# Substitutions in a minibinder against a PAC domain-containing protein

A largely helical surface that mixes nonpolar side chains with charged and amide groups poses a double problem. A binder must cover the nonpolar parts closely while leaving the polar groups access to water or to a suitable partner. The site considered here was such a surface, on a PAC domain-containing protein from the Bacteroidota/Chlorobiota group, and the binder was a 77-residue minibinder.

Target sequence, possibly a single domain of the protein: MKIEISNGELVDKWTIVTIKLERIEDDAALENIRRESNLLTEGIQHLKVSNDLIGKLLEINIALWDVEDTLREMEGKQEFGEEFINTARSVYLLNDDRARIKKEINEQTNSLLVEEKSYKEYEVK

Starting binder sequence: SAEEIIDKILDLRDEIIKLAGDNSVILFILKQIFQRVKKQADKRSDPRAEKKLEILLAEAEALLKRAKKMAKEEKKQ

Backbone model:
Amino acid sequence: MKIEISNGELVDKWTIVTIKLERIEDDAALENIRRESNLLTEGIQHLKVSNDLIGKLLEINIALWDVEDTLREMEGKQEFGEEFINTARSVYLLNDDRARIKKEINEQTNSLLVEEKSYKEYEVK
Amino acid sequence: SAEEIIDKILDLRDEIIKLAGDNSVILFILKQIFQRVKKQADKRSDPRAEKKLEILLAEAEALLKRAKKMAKEEKKQ
Repeated sequence: MKIEISNGELVDKWTIVTIKLERIEDDAALENIRRESNLLTEGIQHLKVSNDLIGKLLEINIALWDVEDTLREMEGKQEFGEEFINTARSVYLLNDDRARIKKEINEQTNSLLVEEKSYKEYEVK
Repeated sequence: SAEEIIDKILDLRDEIIKLAGDNSVILFILKQIFQRVKKQADKRSDPRAEKKLEILLAEAEALLKRAKKMAKEEKKQ
């Protein structure tokens, strides 16, 4: 059985892998990430997706990565004040933007599957 | 050496740009590779930089192969 995902979801995963390639230092993890990157690239390489939409999705995912790092730092220092709350609330806004861009990618590339569900908030450990 | 590896990557960049045309996926990957090359070039006294540059060279070679394949597919239309 083969499960298909939308073009927007493919490009989304691809931008996340791009961030990992830039930021992760562990050589063993990087080898696995490069393998995933190659597979995702094969899935999207013929899509007529604009640089603008790719760039916007990358920016959103970078912001989400940075928000998660910021929340982890505050958790480690046990700083749960107004800045923590505002940072955590930004996750909803960023995920709404992420979903909107993925939908635009689906529309631009005539995707067979379209993501219709709202996203859950990222949990802080 | 790190300098020799960087020179090879620069040669591949020029060829990839020619083959990519306006393919946004190929050009995006190339941009990301070169951002990482610049980071390692700034640290080239670090012995780990040469290993990372070798990996980036392999990534650039794979991208060139991809660009060649896609350019060939366009000509068949």

All structures and outcomes were computed, not measured in an assay. Each trial made substitutions in the parent, meaning the best design up to that point, and was ranked against it.

In the starting model, the binder's helix 2 lay against target W14, T41, I44, I54 and L58. Helix 3 ran past target R34, Q45 and H46, and its K51 and K52 formed salt bridges with target D27 and E25. All substitutions were made in the binder.

## Trial 1: V25Y and E73K

V25, in helix 2, rested against target W14, I44 and Q45, while E73, in helix 3, hydrogen-bonded to target H46. The variant ranked far worse and was set aside. It could not be placed reliably on the target, so its contacts were unknown. Tyrosine may have been too bulky for the valine's site, but the charge reversal at 73 could also have contributed.

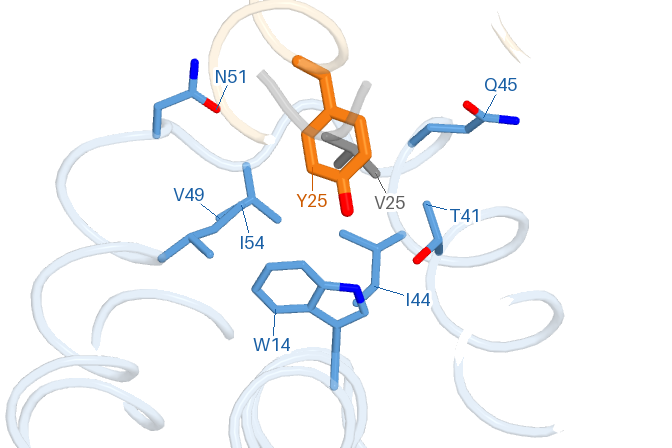
V25Y with target W14, I44, Q45 and their neighbors, showing the old side chain in gray, the new one in orange and target residues in blue. Here and below, any dashes link polar atoms that lie close in one sampled model; only those that persist from model to model count as bonds in the text.

## Trial 2: I29F and E73A

I29, in helix 2, touched target W14 and T41, and E73 supplied the hydrogen bond to target H46. This pair ranked far worse, leaving the parent unchanged. Again no dependable binding geometry emerged. A rigid ring may not have fitted where isoleucine did, although alanine also removed a hydrogen-bonding group.

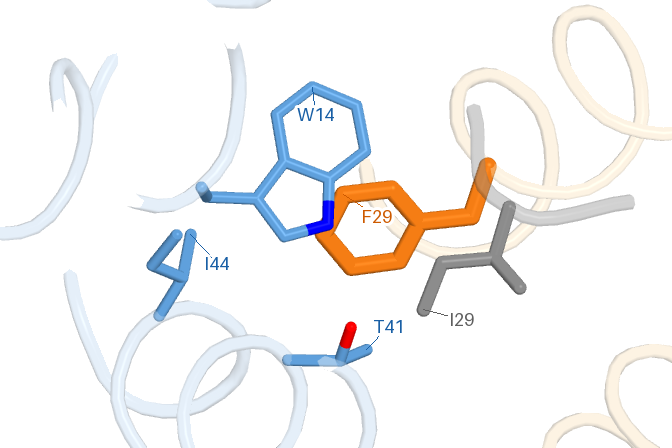
I29F beside target W14, T41 and I44.

## Trial 3: S24A and R36K

S24 hydrogen-bonded to the backbone of target V49, and R36, farther along helix 2, lay against target E22. The variant ranked worse and was dropped. Its position on the target was uncertain. Although both substitutions were conservative, one removed a hydroxyl and the other a broad guanidinium group, and either loss might have mattered.

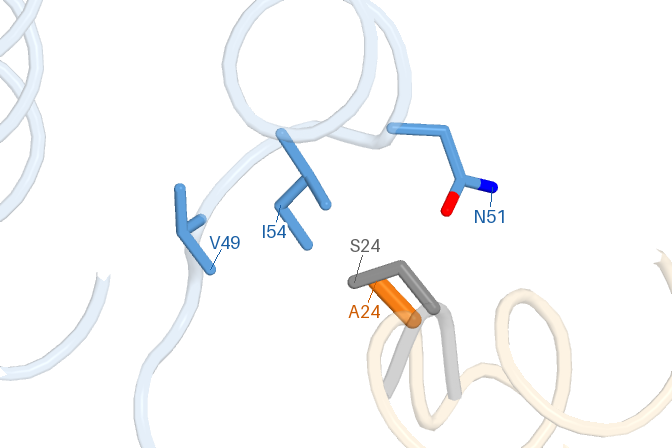
S24A near target V49, N51 and I54.

## Trial 4: S24W and F28V

S24 held its hydrogen bond to the target V49 backbone, and F28, one turn away, covered target W14, I54 and L58. Replacing both gave a design that ranked far worse and was discarded. The prediction settled on no reliable arrangement. Crowding by tryptophan and lost nonpolar contact at 28 were both plausible, and the trial could not separate them.

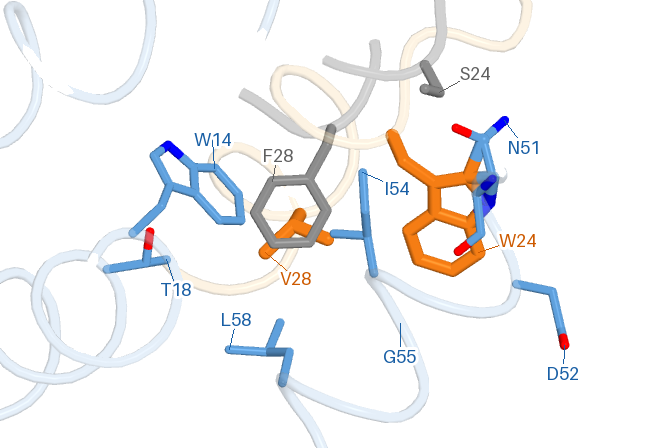
F28V and S24W among target residues including W14, N51, I54 and L58.

## Trial 5: E59D

E59, in helix 3, lay against target R34. Shortening it left the ranking about the same, and the parent stayed. D59 formed a salt bridge with R34, and binder R36 gained a hydrogen bond to the backbone of target T18. An exposed ion pair competes with water, which may explain why the new bridge brought no clear benefit.

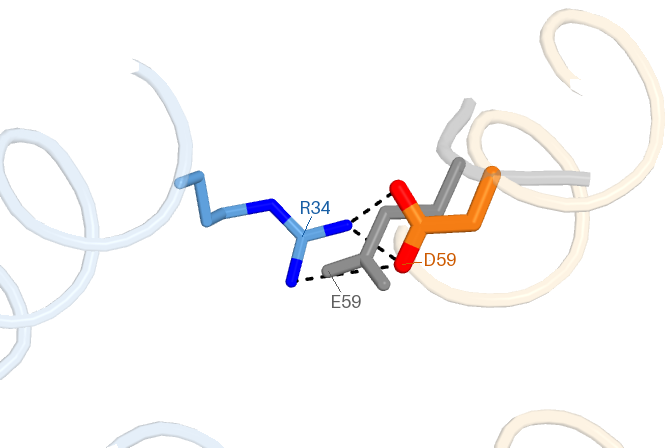
E59D next to target R34.

## Trial 6: I55M

I55, also in helix 3, touched target R34. The methionine variant ranked level with the parent and was not retained. M55 made the same contact, suggesting that a flexible nonpolar chain served about as well as a branched one when it reached nothing new.

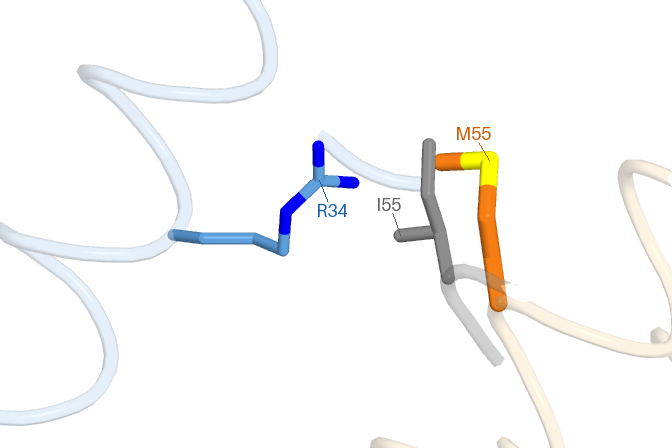
I55M next to target R34.

## Trial 7: N23F

N23, in the loop before helix 2, hydrogen-bonded to the backbone of target Q45. With phenylalanine there, the ranking hardly moved and the parent was kept. F23 only grazed target H46 and K48. Binder D22 gained a salt bridge to K48 and binder F28 reached target N51, while binder V25, Q32 and E73 lost contacts. These gains and losses may have canceled.

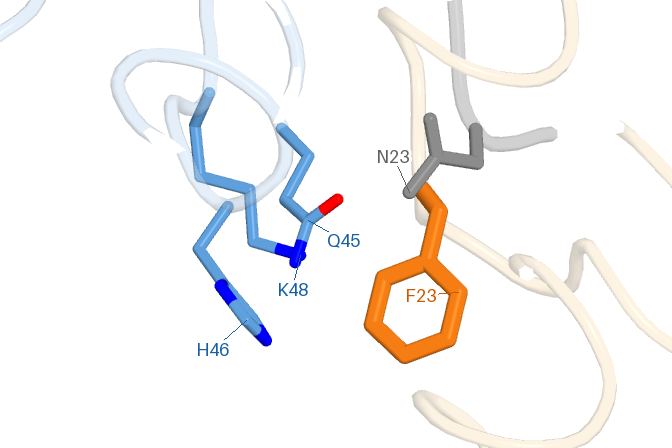
N23F near target Q45, H46 and K48.

## Trial 8: I29T and R66I

I29 touched target W14 and T41. R66, in helix 3, lay against target T41 and Q45 and hydrogen-bonded to the latter. The combination ranked worse and was not carried forward.

T29 kept W14 but lost T41, while I66 lay against T41 and E42. Binder R36 and K69 gained salt bridges to target E22 and E42, but binder M70 and E73 lost target H46. A smaller, more polar residue at 29 may have covered the nonpolar surface less well, though the trial isolated neither substitution.

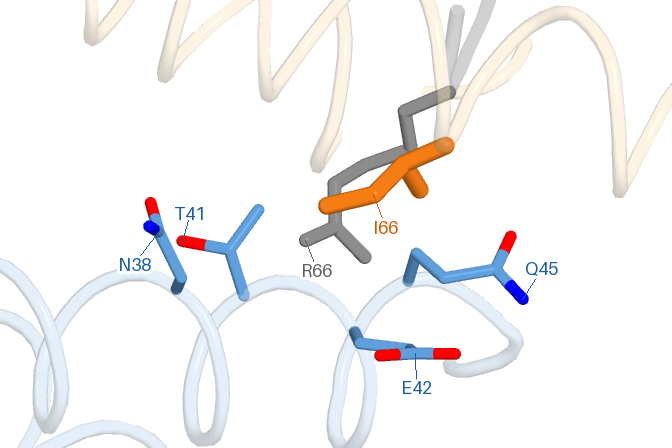
R66I with target N38, T41, E42 and Q45.

## Trial 9: I55F and A62D

I55 touched target R34, whereas A62, two turns along helix 3, had no consistent contact with the target. This variant ranked better and became the parent.

F55 reached target L30 as well as R34, and D62 formed a salt bridge with R34. Arginine offers both a hydrocarbon stem and a charged tip, so a ring and a carboxylate were chemically suitable neighbors for it. How much each contributed was unresolved.

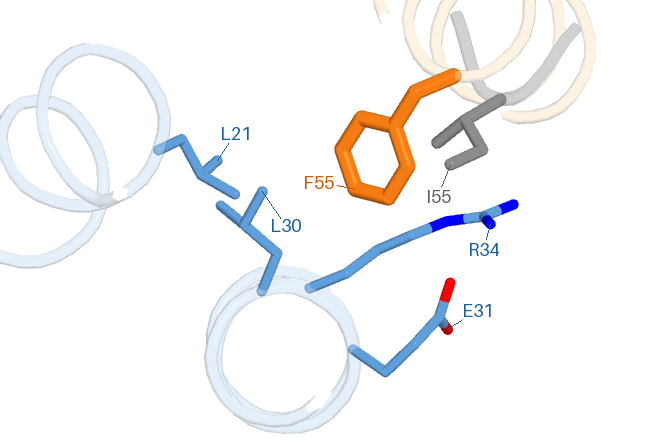
I55F among target L21, L30, E31 and R34.

## Trial 10: R66I

In the parent carrying F55 and D62, R66 touched target T41 and hydrogen-bonded to target Q45. Substituted alone, isoleucine ranked far better, and this design became the parent.

I66 lay against target T41 and E42. Binder K69 gained a salt bridge to E42, and binder N23 and I26 made new contacts with Q45, although binder S24, F28 and M70 each lost a contact. A compact nonpolar side chain probably covered T41 without the cost of partly burying a charge, and may have freed Q45 for other partners. The contrast with trial 8 cast suspicion on I29T, though the parents also differed.

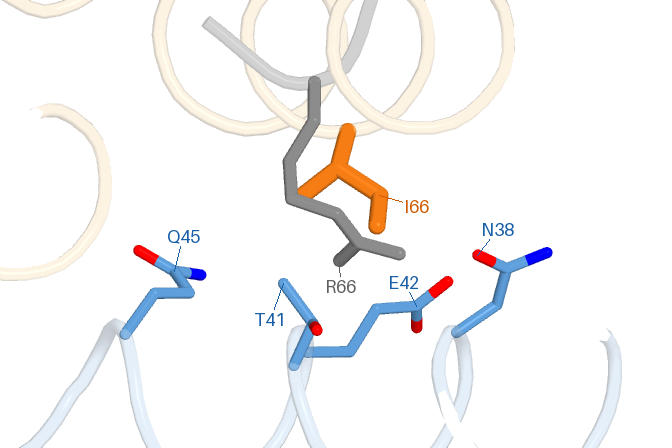
R66I beside target N38, T41, E42 and Q45.

## Trial 11: I29T and I66N

I29 contacted target W14 and T41, and I66 contacted target T41 and E42. The variant ranked worse, so both isoleucines stayed.

T29 made only marginal contact with W14 and T41. N66 hydrogen-bonded to target N38 and, through backbone, to Q45, and it kept E42 but lost T41. Binder S24 regained its hydrogen bond to the target V49 backbone. The added hydrogen bonds apparently did not compensate for poorer nonpolar coverage around T41, a loss shared between the two positions.

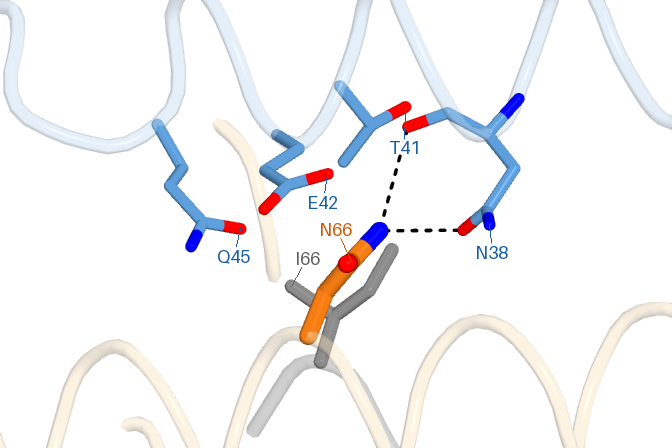
I66N with target N38, T41, E42 and Q45.

## Trial 12: F28P and E59V

F28 spread across target W14, N51, I54 and G55, and E59 lay against target R34. The ranking was essentially unchanged, and the parent remained.

P28 kept only W14, while V59 touched target L21 and R34. Binder S24 and V25 gained contacts, and binder N23, I26 and R36 lost some. Proline normally disturbs a helix, but may have been tolerated this near the start of one. Gains elsewhere may have masked the loss of the ring, which was not indispensable in this setting.

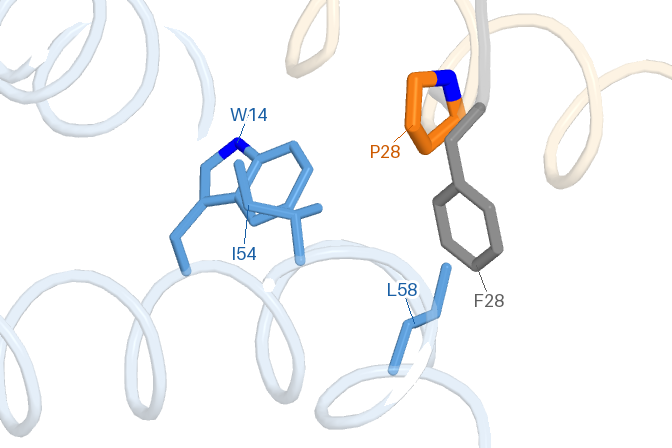
F28P with target W14, I54 and L58, the old binder laid onto the new pose.

## Trial 13: D62M and I66S

D62 formed a salt bridge with target R34 and a hydrogen bond with target N38, while I66 covered target T41 and E42. Far worse than the parent in rank, this variant was discarded.

M62 still touched N38 but made neither polar interaction. S66 hydrogen-bonded to target Q45 and left T41 and E42, and binder I29 also lost T41. The likely cause was some combination of losing the partner for R34 and uncovering T41.

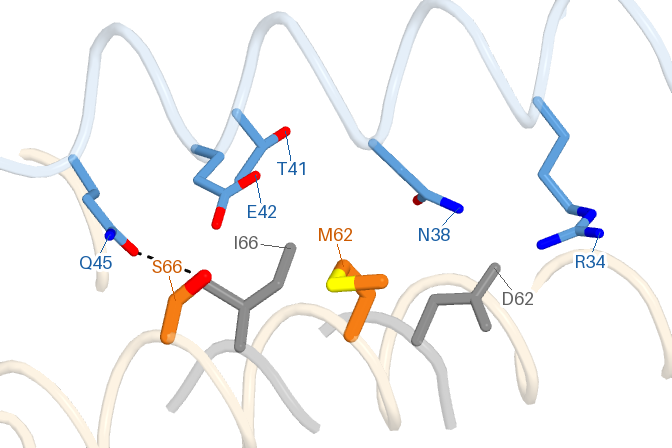
I66S and D62M with target R34, N38, T41, E42 and Q45.

## Trial 14: I26L and M70Y

I26, in helix 2, lay against target Q45, which M70, in helix 3, only brushed. The pair ranked better, and both substitutions passed into the new parent.

L26 kept the contact with Q45, and Y70 remained at its fringe. The added contact was between binder I29 and target I44. A small adjustment in the seating of helix 2 was possible, but the contacts did not clearly explain the gain or assign it to either substitution.

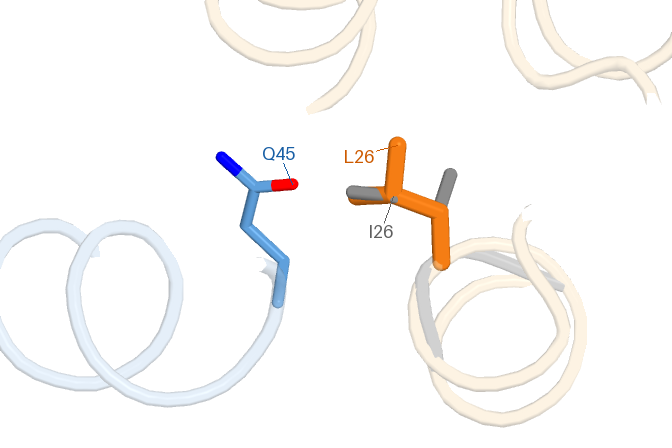
I26L next to target Q45.

## Trial 15: D62E

D62 paired with target R34 and hydrogen-bonded to target N38. Lengthening it by one methylene group gave a design that ranked worse, and aspartate was retained. E62 touched N38 but lost both the salt bridge and the hydrogen bond. Since the charge was unchanged, the placement of the carboxylate probably mattered, with the shorter side chain holding it where both partners could reach it.

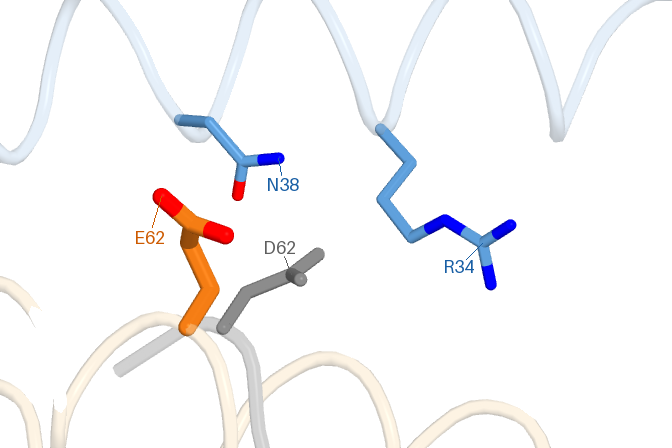
D62E with target R34 and N38.

## Trial 16: V25E

V25 sat against target I44, Q45 and I54. Glutamate ranked worse and was not kept.

E25 touched target I44, Q45 and K48 and hydrogen-bonded to the backbone of K48 and V49, but lost I54. Binder I29 also lost I44, and binder N23 lost a hydrogen bond to Q45. The cost of drawing a charge out of water beside nonpolar residues probably outweighed the new bonds. A preference for a compact nonpolar residue here was also consistent with trial 1.

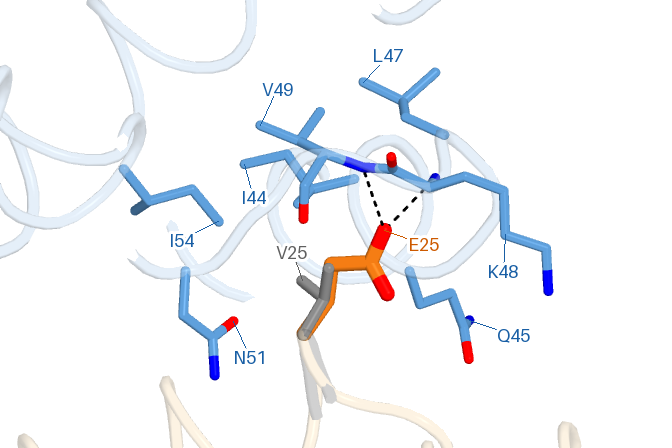
V25E among target I44, Q45, K48, V49, I54 and their neighbors.

## Trial 17: A58R and E73D

A58, in helix 3, touched target R34, and E73 had only a slight contact with target H46 in this parent. The variant ranked about the same, so neither substitution was adopted.

R58 formed a salt bridge with target E31 but also brought its positive charge close to R34, and binder E59 lost its contact with that arginine. D73 had no lasting partner on the target. Attraction and repulsion at 58 may have offset each other.

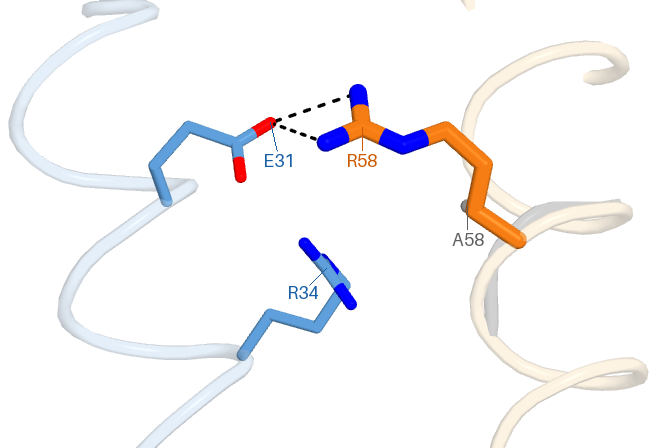
A58R near target E31 and R34.

## Trial 18: I29L and F55W

I29 touched target W14, T41 and I44, and F55 lay against target L21, L30 and R34. Both residues stayed nonpolar, yet the design ranked far worse and was rejected.

L29 lost I44, and W55 exchanged L21 for target E31. Binder V25 also lost target I54. Altered branching at 29, a larger ring at 55, or both may have spoiled the fit, although these modest contact changes did not fully explain so large a drop.

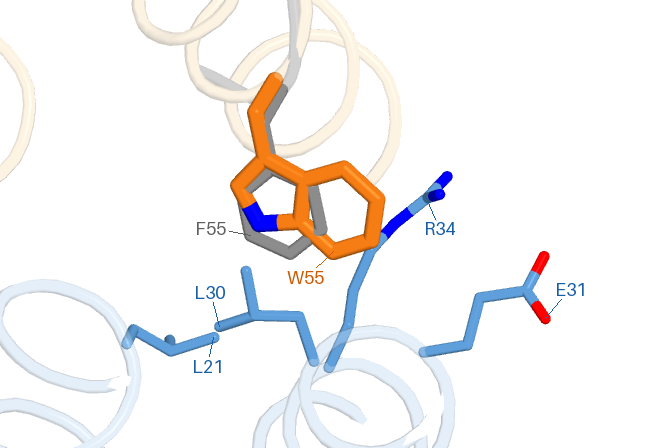
F55W among target L21, L30, E31 and R34.

## The resulting design

The best design was the parent established in trial 14, carrying I26L, I55F, A62D, R66I and M70Y. It ranked far better than the start, and its interface was predicted with confidence.

Final binder sequence: SAEEIIDKILDLRDEIIKLAGDNSVLLFILKQIFQRVKKQADKRSDPRAEKKLEFLLAEAEDLLKIAKKYAKEEKKQ

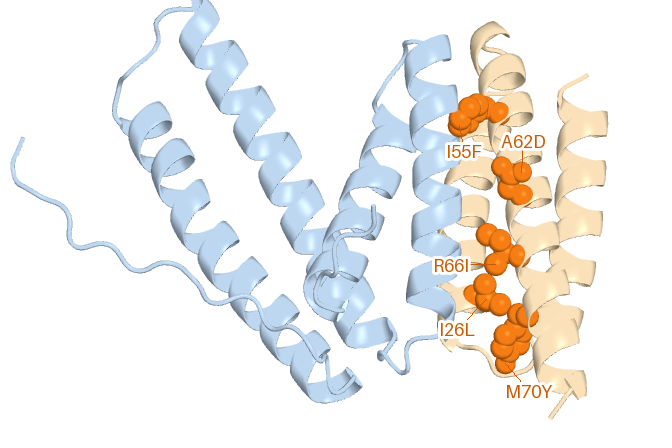
The whole final complex, with the target in pale blue, the binder in pale orange and the side chains that differ from the start as orange spheres.

## What the predictions favored at this site

The predictions favored close nonpolar coverage of target W14, T41, I44 and I54, supplied by binder V25, F28, I29 and I66. Isoleucine at 66 and valine at 25 each had support from a single substitution. Every replacement of I29 ranked worse or far worse, though always alongside a second change. Position 28 was less clear, since one variant without the ring held its rank.

Around target R34, the favored arrangement was a short acid at binder position 62, also reaching target N38, with phenylalanine at 55 extending to target L21 and L30. Position 59 accepted acidic and nonpolar residues. Binder N23 and L26 met target Q45, while binder K39, K51, K52 and K69 paired with target E22, D27, E25 and E42, respectively, although these lysines were never varied.

The predictions argued against a charge at 25, arginine at 66 and a longer acid at 62. With less certainty, because the substitutions came in pairs, they also disfavored aromatic rings at 25 or 29, small polar residues at 29 or 66, replacement of S24, and tryptophan at 55. Extra hydrogen bonds and salt bridges did not by themselves raise a design's rank, particularly when they came at the expense of nonpolar contact.